Q: Which surface of the target, a thioesterase from Cyanophyceae, does this nanobody cover?

Target: MRETWFIYPVQVYPQDTDYAGVAWHGSYIHWLERARVAWLQGRGLNFSDLVAAGCDLPVVDVAIRYYKPIFLGEEILVKARPRPRQGVRLVWDYELTRQAERVCTATVALAPLERSTGKLYRRLPDLLAQVLDA

Starting nanobody: EVQLVESGGGLVQPGRSLTLSCAASGFISSLHAMGWYRQAPGKQRELVALIVADYIQYADSVKGRFTISRDNAKNSIYLQMNSLRPEDTALYYCAKLAAAFVDPLRKRADYWGQGTQVTVSS

A: It covers a patch of beta strands and the neighbouring helix and loops. CDR3 runs along the target strand around Ile7 and reaches Arg43 on the helix, while CDR1 and CDR2 lie over target Pro9, Glu75 and Leu77. Numbering is sequential along each chain, not by an antibody scheme. All structures and binding outcomes here are computed, and none is measured.

Q: What does A100Y+K107T do?

A: Predicted affinity increases, and this variant becomes the reference, the design that further changes are made on and compared with. In CDR3, Tyr100 only grazes target Pro9, as alanine does, and neither lysine nor threonine at 107 has a lasting target contact. The contacts leave the gain unexplained.

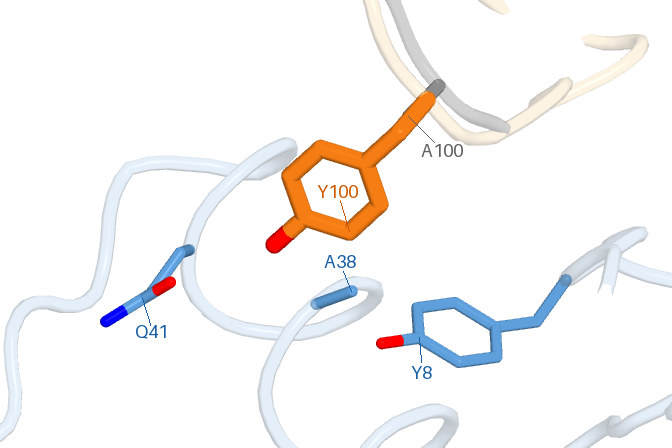
A100Y is shown near target Tyr8, Ala38 and Gln41, with the old side chain gray, the new one orange and target residues blue. Throughout, dashed lines are the polar contacts of just the one model drawn; the text counts only contacts that most of the models share.

Q: How does Y100N+L105E compare?

A: It brings a predicted gain, and both changes carry forward. Binder Leu105 merely brushes target Arg43, whereas Glu105 forms a salt bridge with it and hydrogen-bonds to target Thr4. Binder Asn100 makes only faint contact. Pairing an acid with the arginine is a plausible cause, though this step does not isolate it.

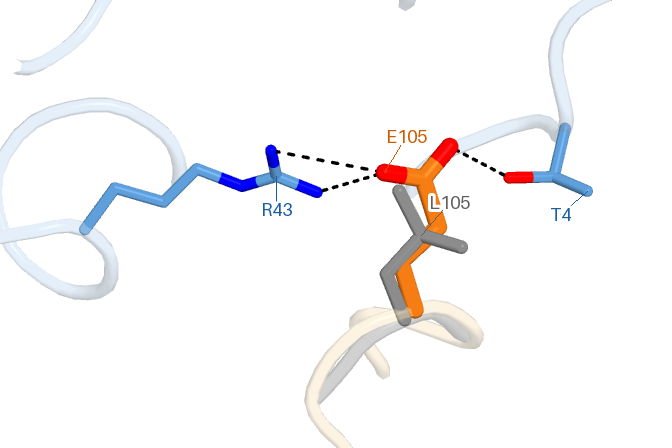
L105E is shown beside target Thr4 and Arg43.

Q: What about D54I+F101R?

A: Predicted affinity decreases sharply, so the reference stays. There, CDR2 Asp54 hydrogen-bonds to the backbone of target Gln99 and Ala100, and CDR3 Phe101 rests against target Phe6, Tyr8 and Ala38. The variant cannot be placed reliably. Isoleucine's side chain cannot hydrogen-bond, and arginine would bring charge to a largely nonpolar patch, so either could be responsible.

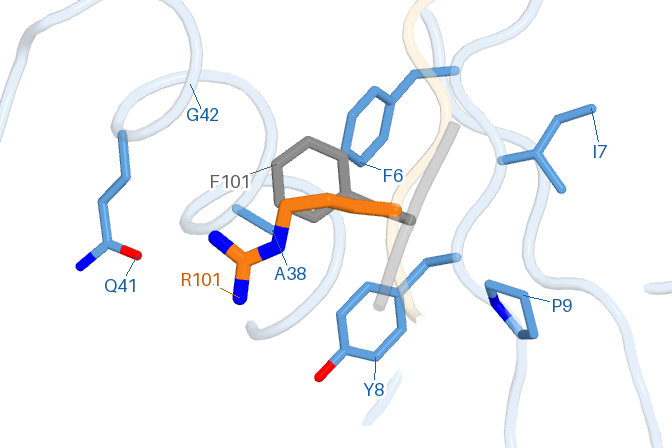
F101R is shown with target residues including Phe6, Tyr8 and Ala38.

Q: And F101S+R106Q?

A: This pair is expected to help, and it becomes the reference. Binder Ser101 still touches target Phe6 and Tyr8, though no longer Ala38. Binder Arg106 lies against the similarly charged target Arg43, while Gln106 hydrogen-bonds to the backbone of target Gly42. Relief of repulsion may outweigh losing both the ring and binder Asp54's bond to target Gln99.

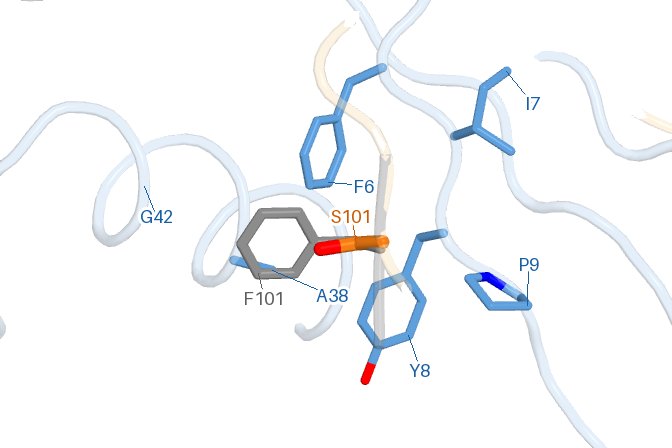
F101S is shown near target Phe6, Tyr8 and Ala38.

Q: What happens with Y55T+V102D?

A: The predicted loss is large, and neither change is kept. In the reference, binder Tyr55 and Val102 both press against target Ile7, and Val102 also bonds to it backbone to backbone. The variant has no trustworthy modelled position, but two short polar side chains would probably cover that isoleucine poorly.

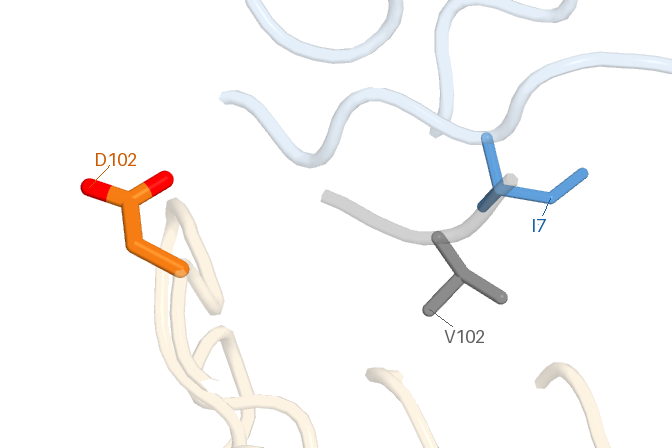
V102D is shown by target Ile7, with the variant laid onto the earlier design's pose.

Q: How does N100V+S101F fare?

A: Predicted affinity increases, giving a new reference with a shifted pose. Where binder Asn100 touches target Pro9, Val100 lies against target Ile7 and takes over the backbone hydrogen bond to it. Binder Val102 now pairs with the backbone of target Trp5. The restored Phe101 meets target Thr4, Phe6 and Trp39, replacing serine's contacts with Phe6 and Tyr8.

In CDR2, Tyr55 gains contact with target Leu77, and Asp54 moves its bond from target Ala100 to Gln99. Valine favors extended backbones, which may suit this new alignment of CDR3, but the two changes share the credit.

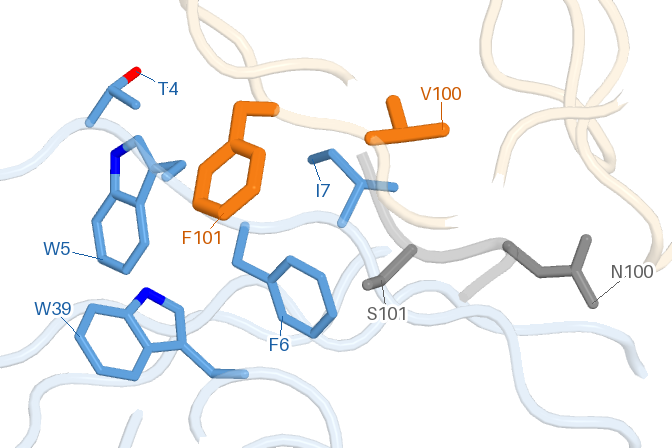
N100V+S101F is shown with target Trp5, Phe6, Ile7 and Trp39, the old binder laid onto the new pose.

Q: What does L31R+A53V do?

A: Predicted affinity is essentially unchanged, and the reference stands. CDR1 Leu31 touches target Pro9, Gln11 and Glu75; arginine adds a hydrogen bond to Gln11 and a salt bridge with Glu75. CDR2 Val53 meets target Glu75 and Leu77 more fully than alanine does. These extra contacts bring no evident benefit.

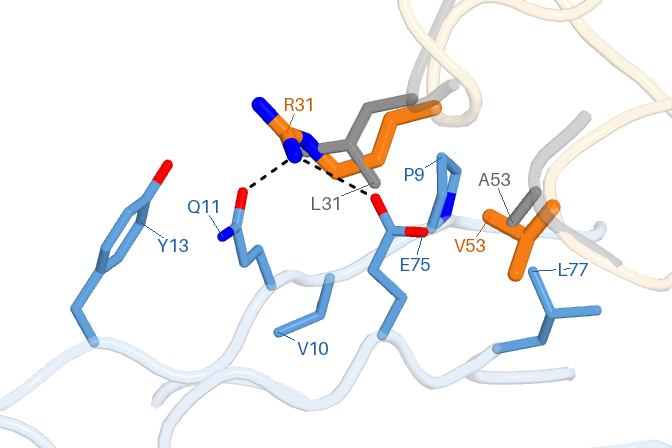
L31R+A53V is shown with target Pro9, Gln11, Glu75 and Leu77.

Q: And S30G+F101L?

A: It is expected to hurt badly and is set aside. Glycine lacks the hydroxyl of binder Ser30, a residue that hydrogen-bonds to target Glu75. Leucine removes the ring lying on target Thr4, Phe6 and Trp39. Either loss could matter, though the variant's placement is too uncertain to describe new contacts.

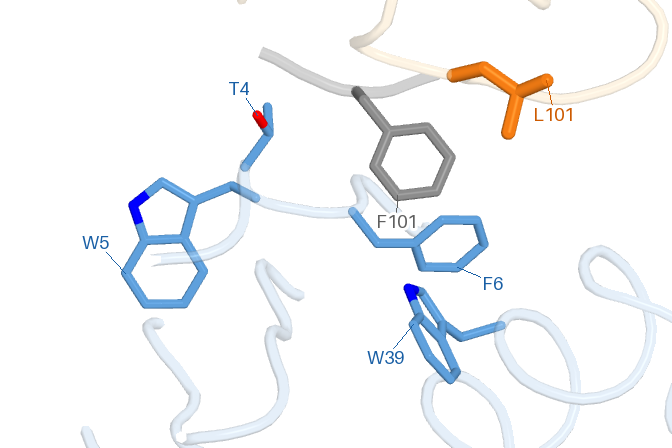
F101L is shown with target Thr4, Trp5, Phe6 and Trp39.

Q: What comes of S30Y+Q106S?

A: A large predicted loss, so the reference holds. Binder Tyr30 only skims target Glu75 and Gln99, without serine's hydrogen bond, and binder Ser106 loses glutamine's contact with target Thr4. Elsewhere, binder Val52 gains contact with target Ile7, but binder Tyr55 and Arg108 part from target Leu77 and Gly42, respectively. The cost may be spread over several positions.

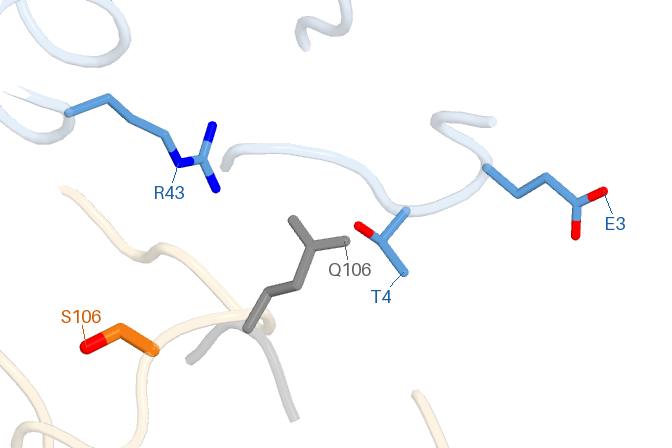
Q106S is shown near target Glu3, Thr4 and Arg43.

Q: How about S30D+D103N?

A: Predicted affinity decreases steeply, and the pair is dropped. Binder Asp30 replaces the hydrogen bond to target Glu75 with a like charge beside it. At binder 103, asparagine keeps aspartate's contacts with target Thr4, so repulsion at 30 seems the likelier cause. Binder Gln106 gains a bond to Thr4, but binder Leu31, Asp54 and Arg108 each lose packing.

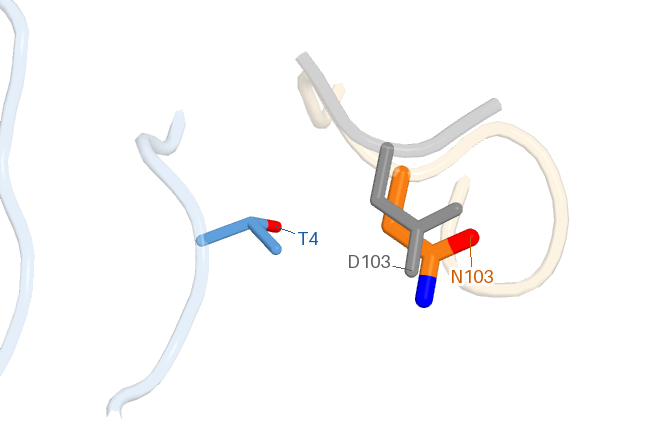
D103N is shown beside target Thr4.

Q: What is the result of A53K+R108T?

A: This step is expected to hurt considerably, leaving the reference in place. Binder Lys53 forms a salt bridge with target Glu75, which alanine hardly reaches. Binder Thr108, however, gives up arginine's packing and hydrogen bond to the backbone of target Gly42. Losing that contact or accommodating lysine may cost more than the bridge returns.

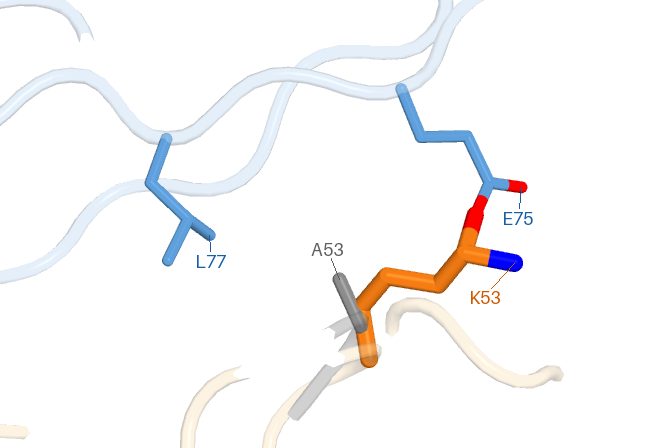
A53K is shown with target Glu75 and Leu77.

Q: And Y55V+F101N?

A: The predicted loss is severe, and neither change carries forward. No dependable pose emerges. The changes remove the binder's rings over target Ile7 and Leu77 and over target Phe6 and Trp39, so reduced nonpolar coverage is a reasonable guess.

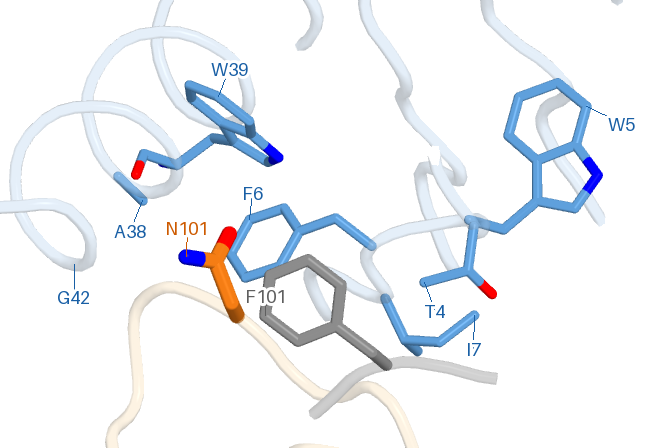
F101N is shown near target Phe6 and Trp39, with the variant laid onto the earlier design's pose.

Q: How does S30G+Y55M compare?

A: Predicted affinity decreases greatly, so the reference remains. Binder Met55 still covers target Ile7 and Leu77, as tyrosine does. Binder Gly30 loses the hydrogen bond to target Glu75, and neighbouring Leu31 loses its contact there too. That points toward position 30, although methionine may also be an imperfect substitute for a ring.

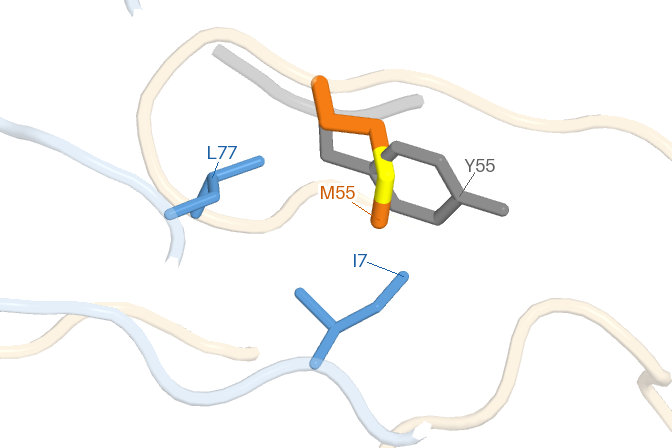
Y55M is shown with target Ile7 and Leu77.

Q: What does V102E+Q106R do?

A: It is expected to help, and it becomes the reference. Binder Glu102 keeps valine's backbone bond and packing with target Trp5 and adds a salt bridge to target Lys79. Binder Arg106 keeps glutamine's contact with target Thr4 and, in this shifted pose, bridges to target Glu3. The new charge pairs apparently outweigh Arg106's closeness to target Arg43 and binder Arg108's lost packing against target Gly42.

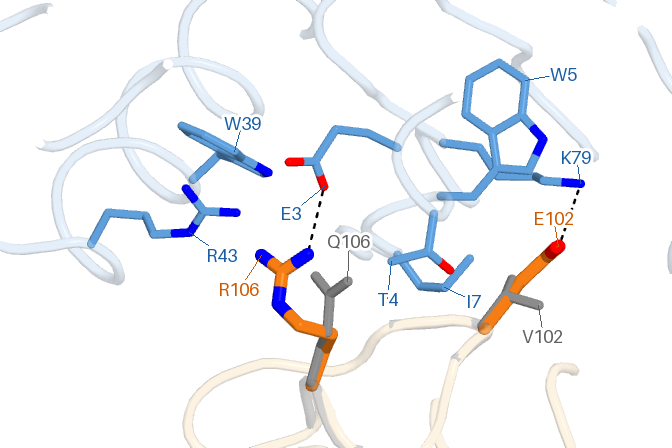
V102E+Q106R is shown with target Glu3, Trp5, Arg43 and Lys79.

Q: What about Y55V+R106Q?

A: It gives a large predicted loss and is not kept. Binder Val55 touches target Leu77 but, unlike tyrosine, misses Ile7. Binder Gln106 stays against target Thr4 without arginine's bridge to Glu3. Both losses plausibly contribute, and removing the like charge near target Arg43 does not compensate here.

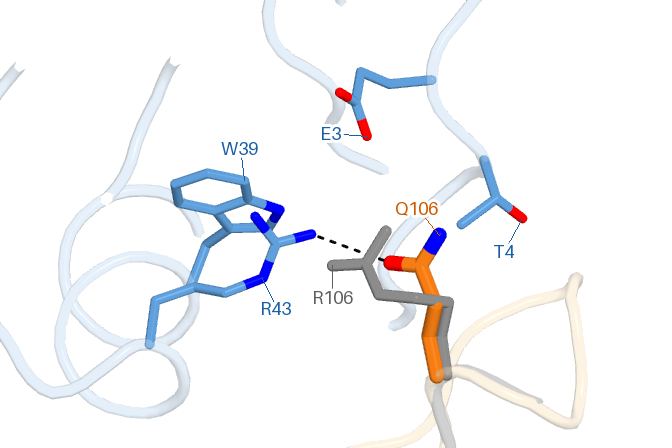
R106Q is shown near target Glu3, Thr4 and Arg43.

Q: And L31H+E102Q?

A: Predicted affinity decreases markedly, and the reference is retained. Binder Gln102 preserves the contacts with target Trp5 but loses the bridge to Lys79, suggesting that the charge matters. Yet binder His31 also trades leucine's packing on target Gln11 and Glu75 for contact with Pro9 and a backbone hydrogen bond to Glu75, and binder Arg106 leaves target Thr4. These effects cannot be separated.

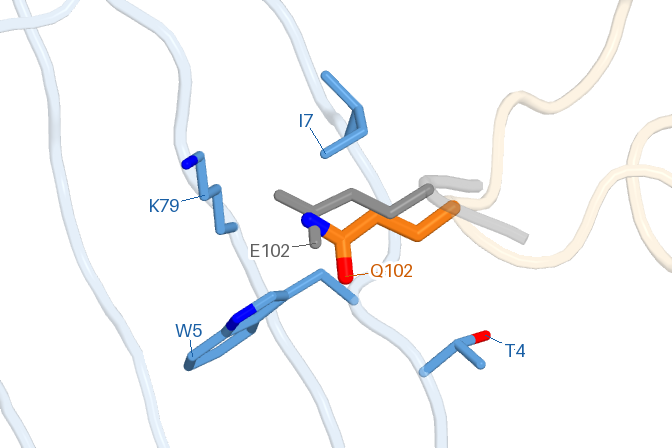
E102Q is shown with target Trp5 and Lys79.

Q: How does A53Y+R106W fare?

A: It is expected to hurt a great deal and is set aside. The variant cannot be positioned with confidence. Tyrosine may crowd target Glu75 and Leu77, which binder Ala53 lightly touches, and tryptophan cannot reproduce binder Arg106's salt bridge to target Glu3.

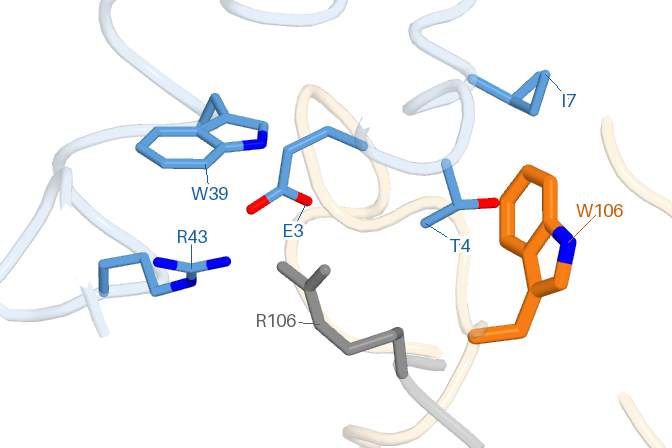
R106W is shown near target Glu3, Thr4 and Arg43, with the variant laid onto the earlier design's pose.

Q: Which design ranks highest overall?

A: The reference established by V102E+Q106R. It differs from the start by A100V+V102E+L105E+K107T, its predicted affinity is far higher, and its interface is modelled with confidence.

Its sequence: EVQLVESGGGLVQPGRSLTLSCAASGFISSLHAMGWYRQAPGKQRELVALIVADYIQYADSVKGRFTISRDNAKNSIYLQMNSLRPEDTALYYCAKLAAVFEDPERTRADYWGQGTQVTVSS

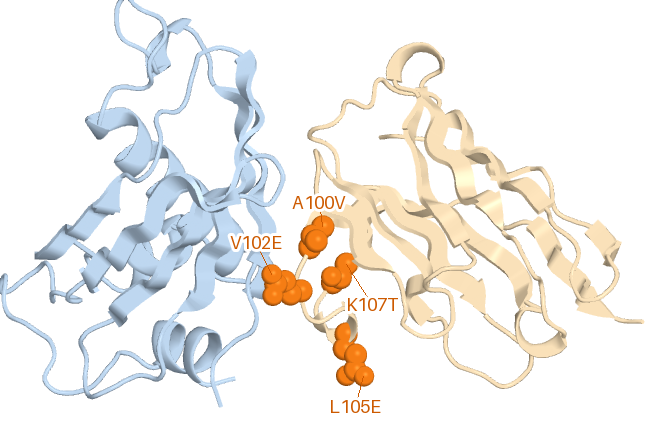
The whole final complex is shown with the target pale blue, the binder pale orange and side chains that differ from the start as orange spheres.

Q: What does this target want from a binder?

A: The predictions favor a CDR3 that pairs with the target backbone, through binder Val100 to target Ile7 and binder Glu102 to target Trp5, with binder Asp103 against target Thr4. In that pose they favor an aromatic Phe101 over target Phe6 and Trp39, although serine is tolerated in the earlier pose. They also favor complementary charges: an acid at binder 102 for target Lys79, and arginine at binder 106 for target Glu3. Binder Glu105 and Thr107 arrive with predicted gains but are not among the final interface contacts.

In the other loops, the preference is for a small hydrogen-bonding Ser30 beside target Glu75, Leu31 on target Gln11, Val52 on target Pro9, Asp54 at the backbone of target Gln99, and a broad Tyr55 spanning target Ile7 and Leu77.

The predictions disfavor replacing binder Ser30 or Tyr55, placing an acid beside target Glu75, and removing the final salt bridges. Adding a bridge to Glu75 brings no predicted gain in either variant that has one. Because every step pairs two changes, these preferences for single positions remain inferences.